Antibody Fv design against a bacterial rhodanese domain-containing protein

The binder covers a largely helical surface of a bacterial rhodanese domain-containing protein, where hydrophobic side chains lie among several arginines and neighboring loops add acidic and histidine residues.

Target sequence: MYEITPAEAKARLEAGEAKLIDVRERVEWETARIEGSELVPMGDLRQELQRLEALAEESLLVIVCHHGVRSLRVVNWLRSQGVDNCVSMAGGIERWSTQVDAAVPRY

Starting Fv: VH: EVQLQESGPGLVKPGGSLSLSCAASGFTNDLTIFSWVRQTPERGLEWVAYIFIFFDETYAPSTVKGRFTVSRDNAKNTLYLQMNSLTSEDTAVYYCAALDFEPESGFRYWGQGTLVTVSS VL: DIQMTQSPASLSASVGDRVTITCRASENVDGVLAWYQQKPGKSPKLLVYNAFELHEGVPSRFSGSGSGTDFSLTISSLQPEDFATYYCQHYGDNPATFGSGTKLEIK

Predicted starting complex, target first:
């Protein structure tokens, strides 16, 4: 499975079974973000690959962006590089805000 | 200024092959998806291939899988669409189009289009 | 594959009219939906992305709306330059697909 729903992602994060990686740009992060997520802009992913691989050995990486477009591309790429323990959060932060936590602003 | 320019028109016989090119200029980063989209009056717009430059990821949908391949020449900022085993159903105007993530949008940039005719 | 069903296939309207064109996806596209305008002999032009966000330079009489599977493009007061063919498209997953188009004609 390449995707996970926001509700399932929340459950995994609350259980300590996953880490949330936000691949948006910093200006988007400063506008709205999910508490506890780590910002790794998509353009930095090549230099962060070894670290993300190590994190994926310990936890499911949930990759998130605004609507799920960027994050799905990132999961495809991570898996092509041998990092298999990753999924994209379907609908991104937009769906998270509307379905999971209305305190996260929409923009 | 961002620009996309397809190669000139092509005429090919059924069963033949043709390579289209798209010269891309003015892009300031490699977080860009380039796509080939074709159009006919009967079927409208149909997405037929893409490449995401940053990850060197390519895709072609099942309608053209195995026959169409997208590639790029990094040195020339040029994208190619290789089309094989062509039939009259492949006659269309072919556009090069691009989407970037600064911030995310739909396909913001389009070339002028080039006509491919597959005919005896 | 996600199918995009666009309606009507054509419509006639007068300058000043309010026009609404609809687009239905065969499954939830998470708002990753764009609208394009195309005039004869020209390339498509992006109008709206992410269902409701106006692309730079697009007049404010254009608006997008909808969620889930049902989306609309509205032109609040039709201008002479708005007579064209309009396409919707989802672009969040592979393959990205276009609607069949709506031709908007004068009168």

Numbering is sequential along each chain shown and follows no antibody scheme. Binder residues are marked VH or VL, and unmarked residues belong to the target. All structures and changes in binding described here are computed, and none has been checked by experiment.

1. The first trial combines two edits, VH E57M/F101L. In the starting design, VH E57 in CDR-H2 forms a salt bridge with R73 and a hydrogen bond to N76, while VH F101 in CDR-H3 rests against M42, V69 and R70. The modelled interface improves, and this variant becomes the current lead. VH M57 lies against N76 and W77, and VH L101 meets M42, R70 and R73. Nearby, R73 exchanges its contact with VH F55 for one with VH I33, and VH E102 gains a salt bridge to R70 while approaching the like-charged E28. The new packing and ion pair may outweigh the lost polar bonds, but neither edit can be credited alone.

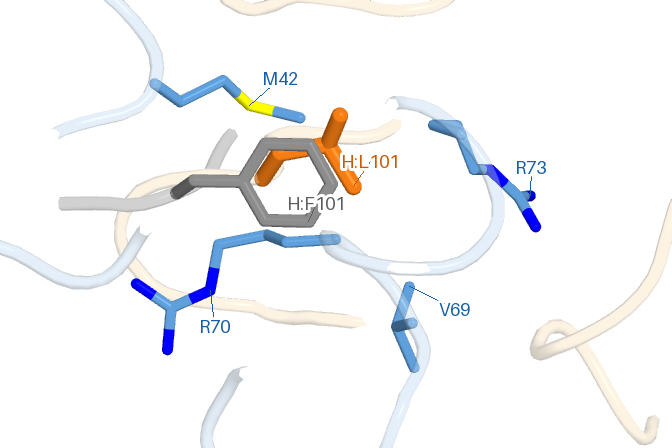
VH F101L beside M42, V69, R70 and R73, with the old side chain in gray, the new one in orange and target residues in blue. Throughout, dashed lines are the polar contacts of just the one model drawn; the description keeps to bonds found in a majority of the models.

2. VH F55L changes a CDR-H2 ring that sits against the helical residues M42, L45, V74 and W77. The predicted effect is negative, so the phenylalanine stays. Leucine retains only the contact with W77. It is still hydrophobic, but probably too small to span this patch as the ring does.

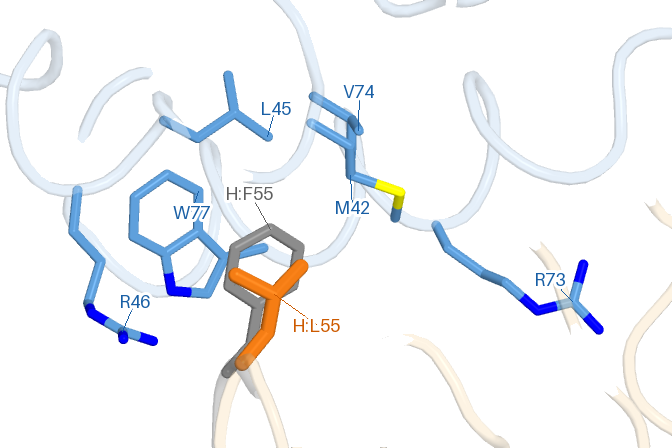
VH F55L with target residues M42, L45, R46, R73, V74 and W77.

3. VL Y91I replaces a CDR-L3 tyrosine that makes a backbone hydrogen bond with R73. The variant ranks lower than the current lead and is dropped. Isoleucine only grazes R73, the hydrogen bond is gone, and VH I33 also loses contact with that arginine. A side chain can influence a backbone bond, and the beta-branched replacement may shift the loop away from the geometry it needs.

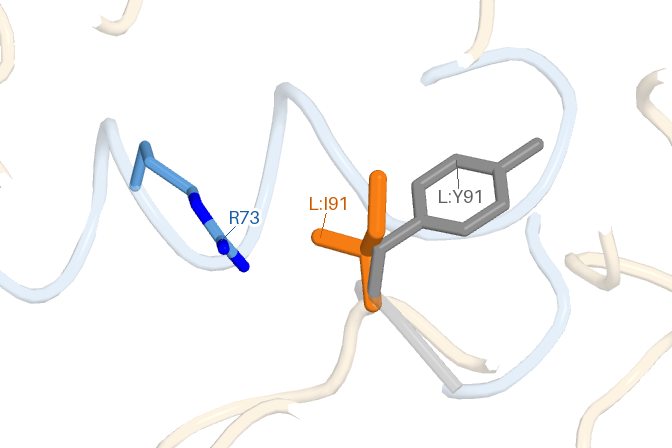
VL Y91I and the target's R73.

4. VH F52W enlarges a CDR-H2 aromatic residue in contact with M42 and R73. This edit is computed to be unfavorable and is not kept. Tryptophan touches the same two residues, while VH F55 gains contact with R46 and VH E104 loses its packing against R70. The larger ring seems to rearrange its surroundings without finding a new partner, although the contacts give no firm explanation.

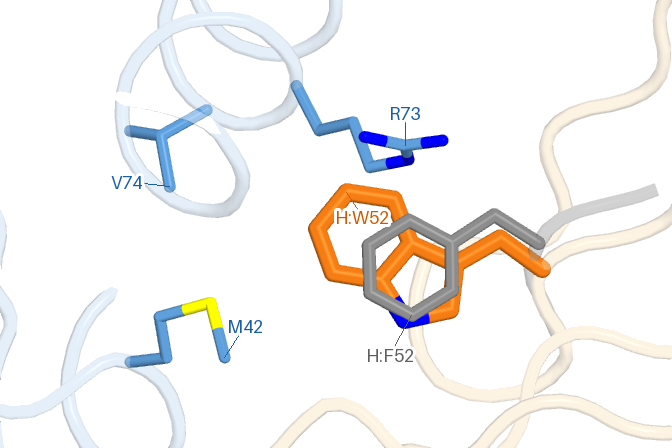
VH F52W shown with M42, R73 and V74 of the target.

5. VL A96F puts a ring in place of a CDR-L3 alanine that has no lasting contact with the target. The design ranks higher and becomes the current lead. VL F96 now lies against R73, while the contacts of VH I33 with R73 and VH L101 with M42 disappear. An aromatic face suits the flat, charged end of an arginine, so the gain plausibly comes from reaching a side chain that alanine cannot.

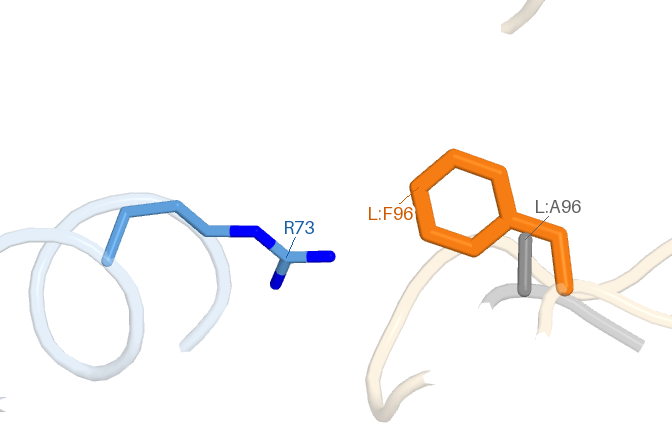
VL A96F next to target residue R73.

6. VL G92K adds a long, basic side chain to a CDR-L3 glycine that has a backbone hydrogen bond with R73. The ranking is essentially unchanged, and the current lead keeps its glycine. Lysine preserves the bond but finds no additional partner. The hydrogen bond from VH Y50 to R73 and the contact of VL V32 with H67 are lost, apparently at little net cost.

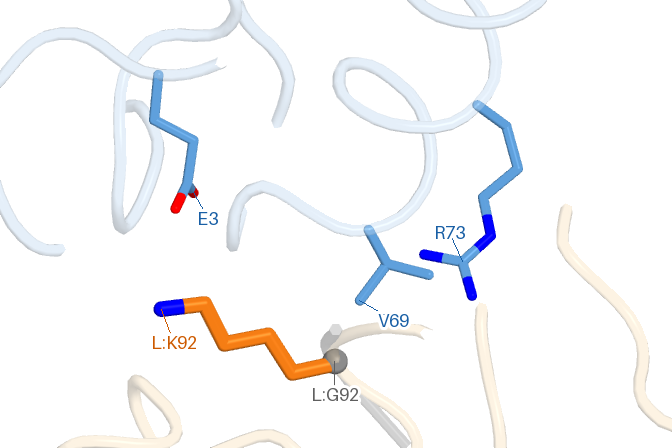
VL G92K with target residues E3, V69 and R73.

7. VL D93R reverses the charge of a CDR-L3 aspartate that sits near E3, an acidic loop residue. The predicted effect is positive, and the edit is carried forward. VL R93 forms a salt bridge with E3 and leans against L72, though it also comes close to the positive R95. Turning a repulsion into an ion pair, with some added packing, probably outweighs the new like-charge pairing.

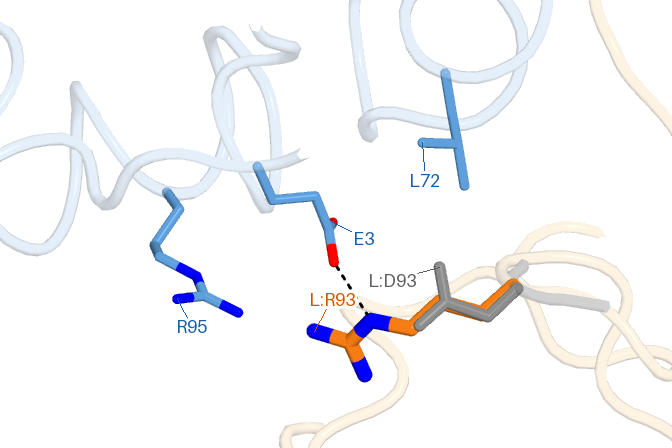
VL D93R among the target's E3, L72 and R95.

8. VL G92K is tried again, now beside VL R93, with the glycine still making its backbone bond to R73. The modelled interface deteriorates, and the edit is set aside. VL K92 keeps that bond and forms a salt bridge with E3, but VL R93 loses its own bridge to the same glutamate. VL Y91 gains contact with V69, whereas H67 loses both its backbone hydrogen bond with VL D30 and its contact with VL V32. The adjacent cations appear to compete for one acid, which could explain why lysine carries a cost here that it does not in trial 6.

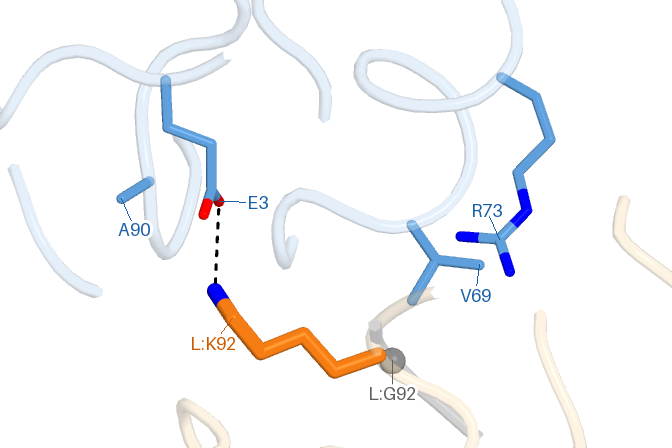
VL G92K shown with E3, V69, R73 and A90 of the target.

9. VH F54L alters a CDR-H2 residue that covers G43 and R46 and shares a backbone hydrogen bond with R46. The predicted effect is about neutral, leaving the current lead in place. Leucine keeps the hydrogen bond and moves its side-chain contact to M42. This suggests that the backbone interaction matters more here than the ring.

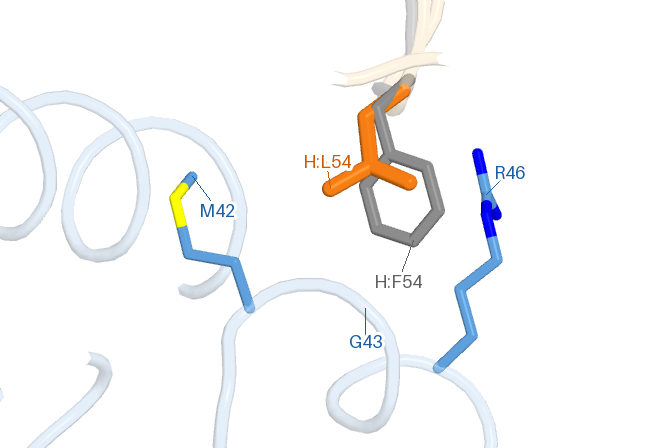
VH F54L beside target residues M42, G43 and R46.

10. VH I33G removes a CDR-H1 side chain that only brushes R73. The variant ranks far lower and is discarded. Glycine makes no stable target contact, and several neighbors shift: VH L31 leaves M42, VH F54 trades packing against R46 for M42, VH F55 reaches L45, and VH L101 meets E25 as VH E102 moves away from it. The slight direct contact hardly accounts for so large an effect. More likely, the isoleucine supports the surrounding loops, and glycine leaves a cavity and a more flexible backbone.

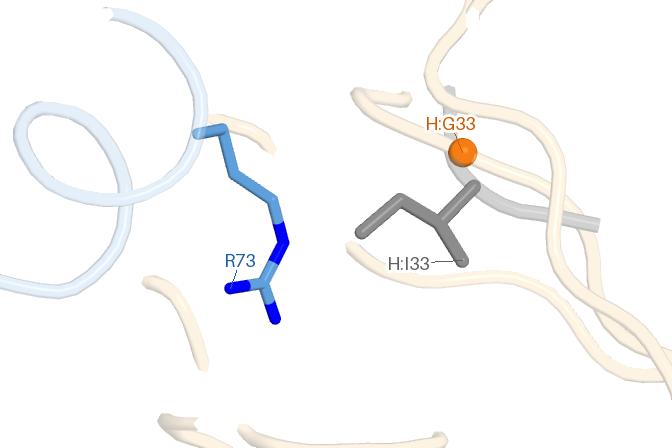
VH I33G and target residue R73.

11. VH E102G strips the side chain from a CDR-H3 glutamate that bridges to R70, touches E25 and lies near the negative charges of both E25 and E28. The design ranks about level with the current lead and is not adopted. Glycine has no persistent target partner, but VH L101 regains M42, VH P103 meets E28, and VL R93 is no longer near R95. Losing the salt bridge may be roughly offset by the relief of repulsion and the new packing.

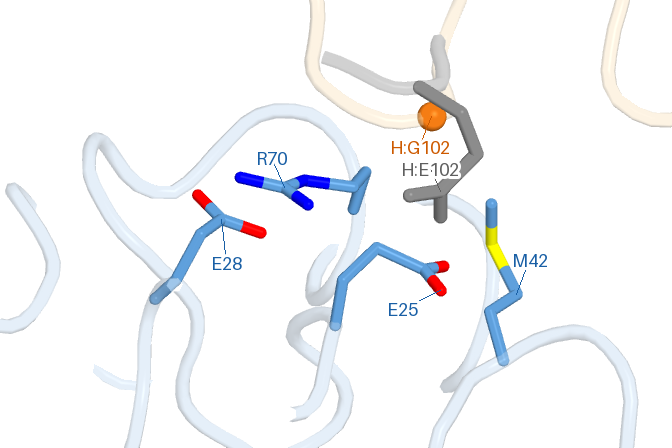
VH E102G with the target's E25, E28, M42 and R70.

12. VH R108Q neutralizes a CDR-H3 arginine that makes no sustained contact with the target. The computed effect is negligible, and the arginine is retained. Glutamine does not engage the target either, although VH L101 loses contact with R70. The position probably lies too far from the interface for its charge to matter much.

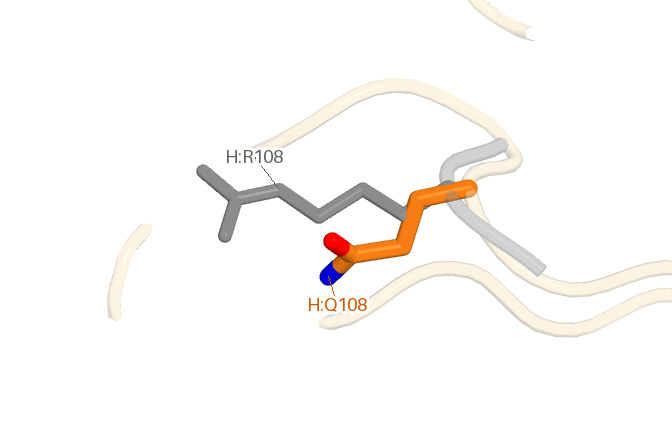
VH R108Q, with no target residue near enough to be drawn.

13. VL V32L lengthens a CDR-L1 side chain nestled against H67 and V69. The edit is computed to be unfavorable, so valine remains. Leucine has the same two partners, and VH L101 loses R70. That loss also occurs without penalty in trial 12, so the contacts do not explain the outcome. The compact valine may simply fit this spot more closely.

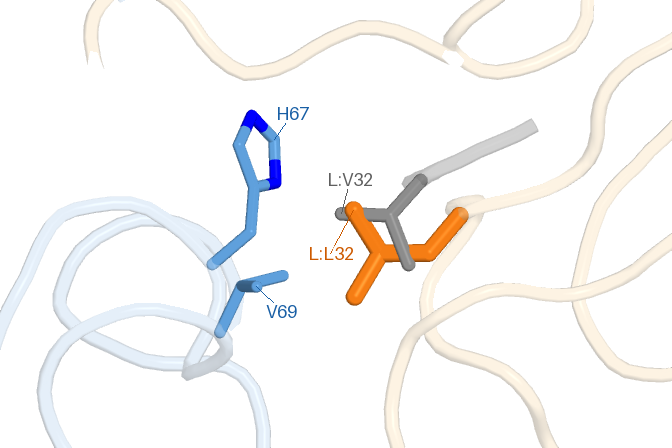
VL V32L next to H67 and V69 of the target.

14. VH F54M puts a flexible side chain in place of the CDR-H2 ring that contacts G43 and R46, at the position with a backbone bond to R46. The modelled interface neither improves nor deteriorates appreciably, and phenylalanine is kept. Methionine touches M42 and G43 and preserves the hydrogen bond. As with leucine, another sizeable nonpolar residue seems sufficient while that bond holds.

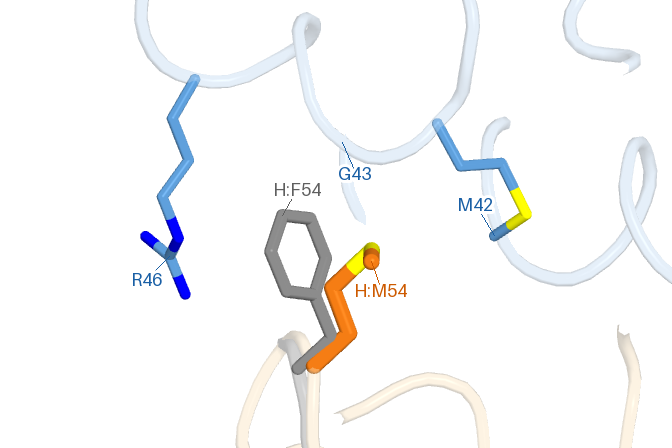
VH F54M with target residues M42, G43 and R46.

15. VH L101A shortens the CDR-H3 leucine, which rests against R70 in the current lead. The predicted effect is negative, and leucine stays. Alanine makes only glancing contact with M42, R70 and R73. VH I33 gains R73 and VH F55 gains L45 and R46, but R73 loses its hydrogen bonds with VL G92 and VL N94 and its contact with VL F96. Bulk at VH 101 may therefore help hold R73 against CDR-L3.

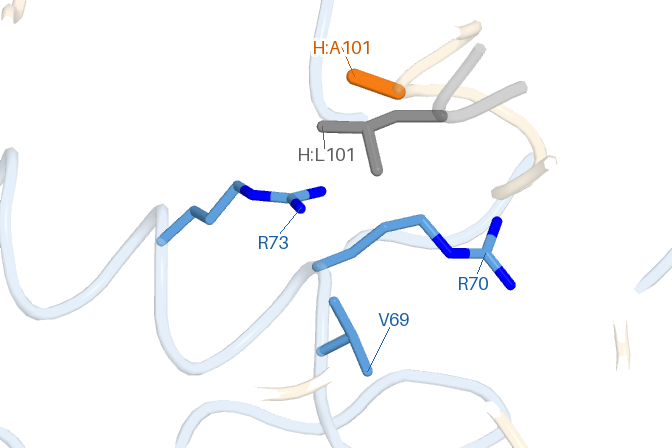
VH L101A beside the target's V69, R70 and R73.

The best design overall is the one from trial 7, carrying VH E57M/F101L and VL D93R/A96F. It ranks far higher than the starting design, and its interface is predicted with confidence.

Final Fv: VH: EVQLQESGPGLVKPGGSLSLSCAASGFTNDLTIFSWVRQTPERGLEWVAYIFIFFDMTYAPSTVKGRFTVSRDNAKNTLYLQMNSLTSEDTAVYYCAALDLEPESGFRYWGQGTLVTVSS VL: DIQMTQSPASLSASVGDRVTITCRASENVDGVLAWYQQKPGKSPKLLVYNAFELHEGVPSRFSGSGSGTDFSLTISSLQPEDFATYYCQHYGRNPFTFGSGTKLEIK

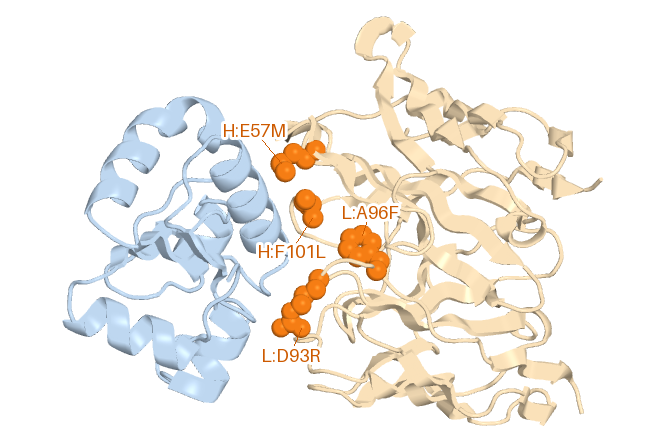
The whole final complex, with the target in pale blue, the binder in pale orange and the side chains that differ from the start as orange spheres.

The predictions favor a binder that surrounds R73 from both chains, with aromatic rings at VH F52 and VL F96 and hydrogen bonds from VH Y50, VL N94 and the backbone at VL G92. On the neighboring hydrophobic surface they favor phenylalanine at VH 55 against V74 and W77, and a compact valine at VL 32 against H67 and V69. Methionine at VH 57, beside N76 and W77, and leucine at VH 101, beside R70, are favored as a pair over the starting residues. Charges are best matched locally: a single cation at VL 93 pairs with E3, while VH E104 and VL D30, neither of which is varied, pair with R70 and R95.

VH 54 accepts leucine or methionine, and VH E102G and VH R108Q each make little predicted difference. The predictions argue against shrinking VH F55 or VH L101, enlarging VH F52 or VL V32, replacing VL Y91 with isoleucine, and placing a lysine at VL 92 beside VL R93. Most strongly, they favor keeping the side chain of VH I33, which appears to support the binding loops even though it scarcely reaches the target.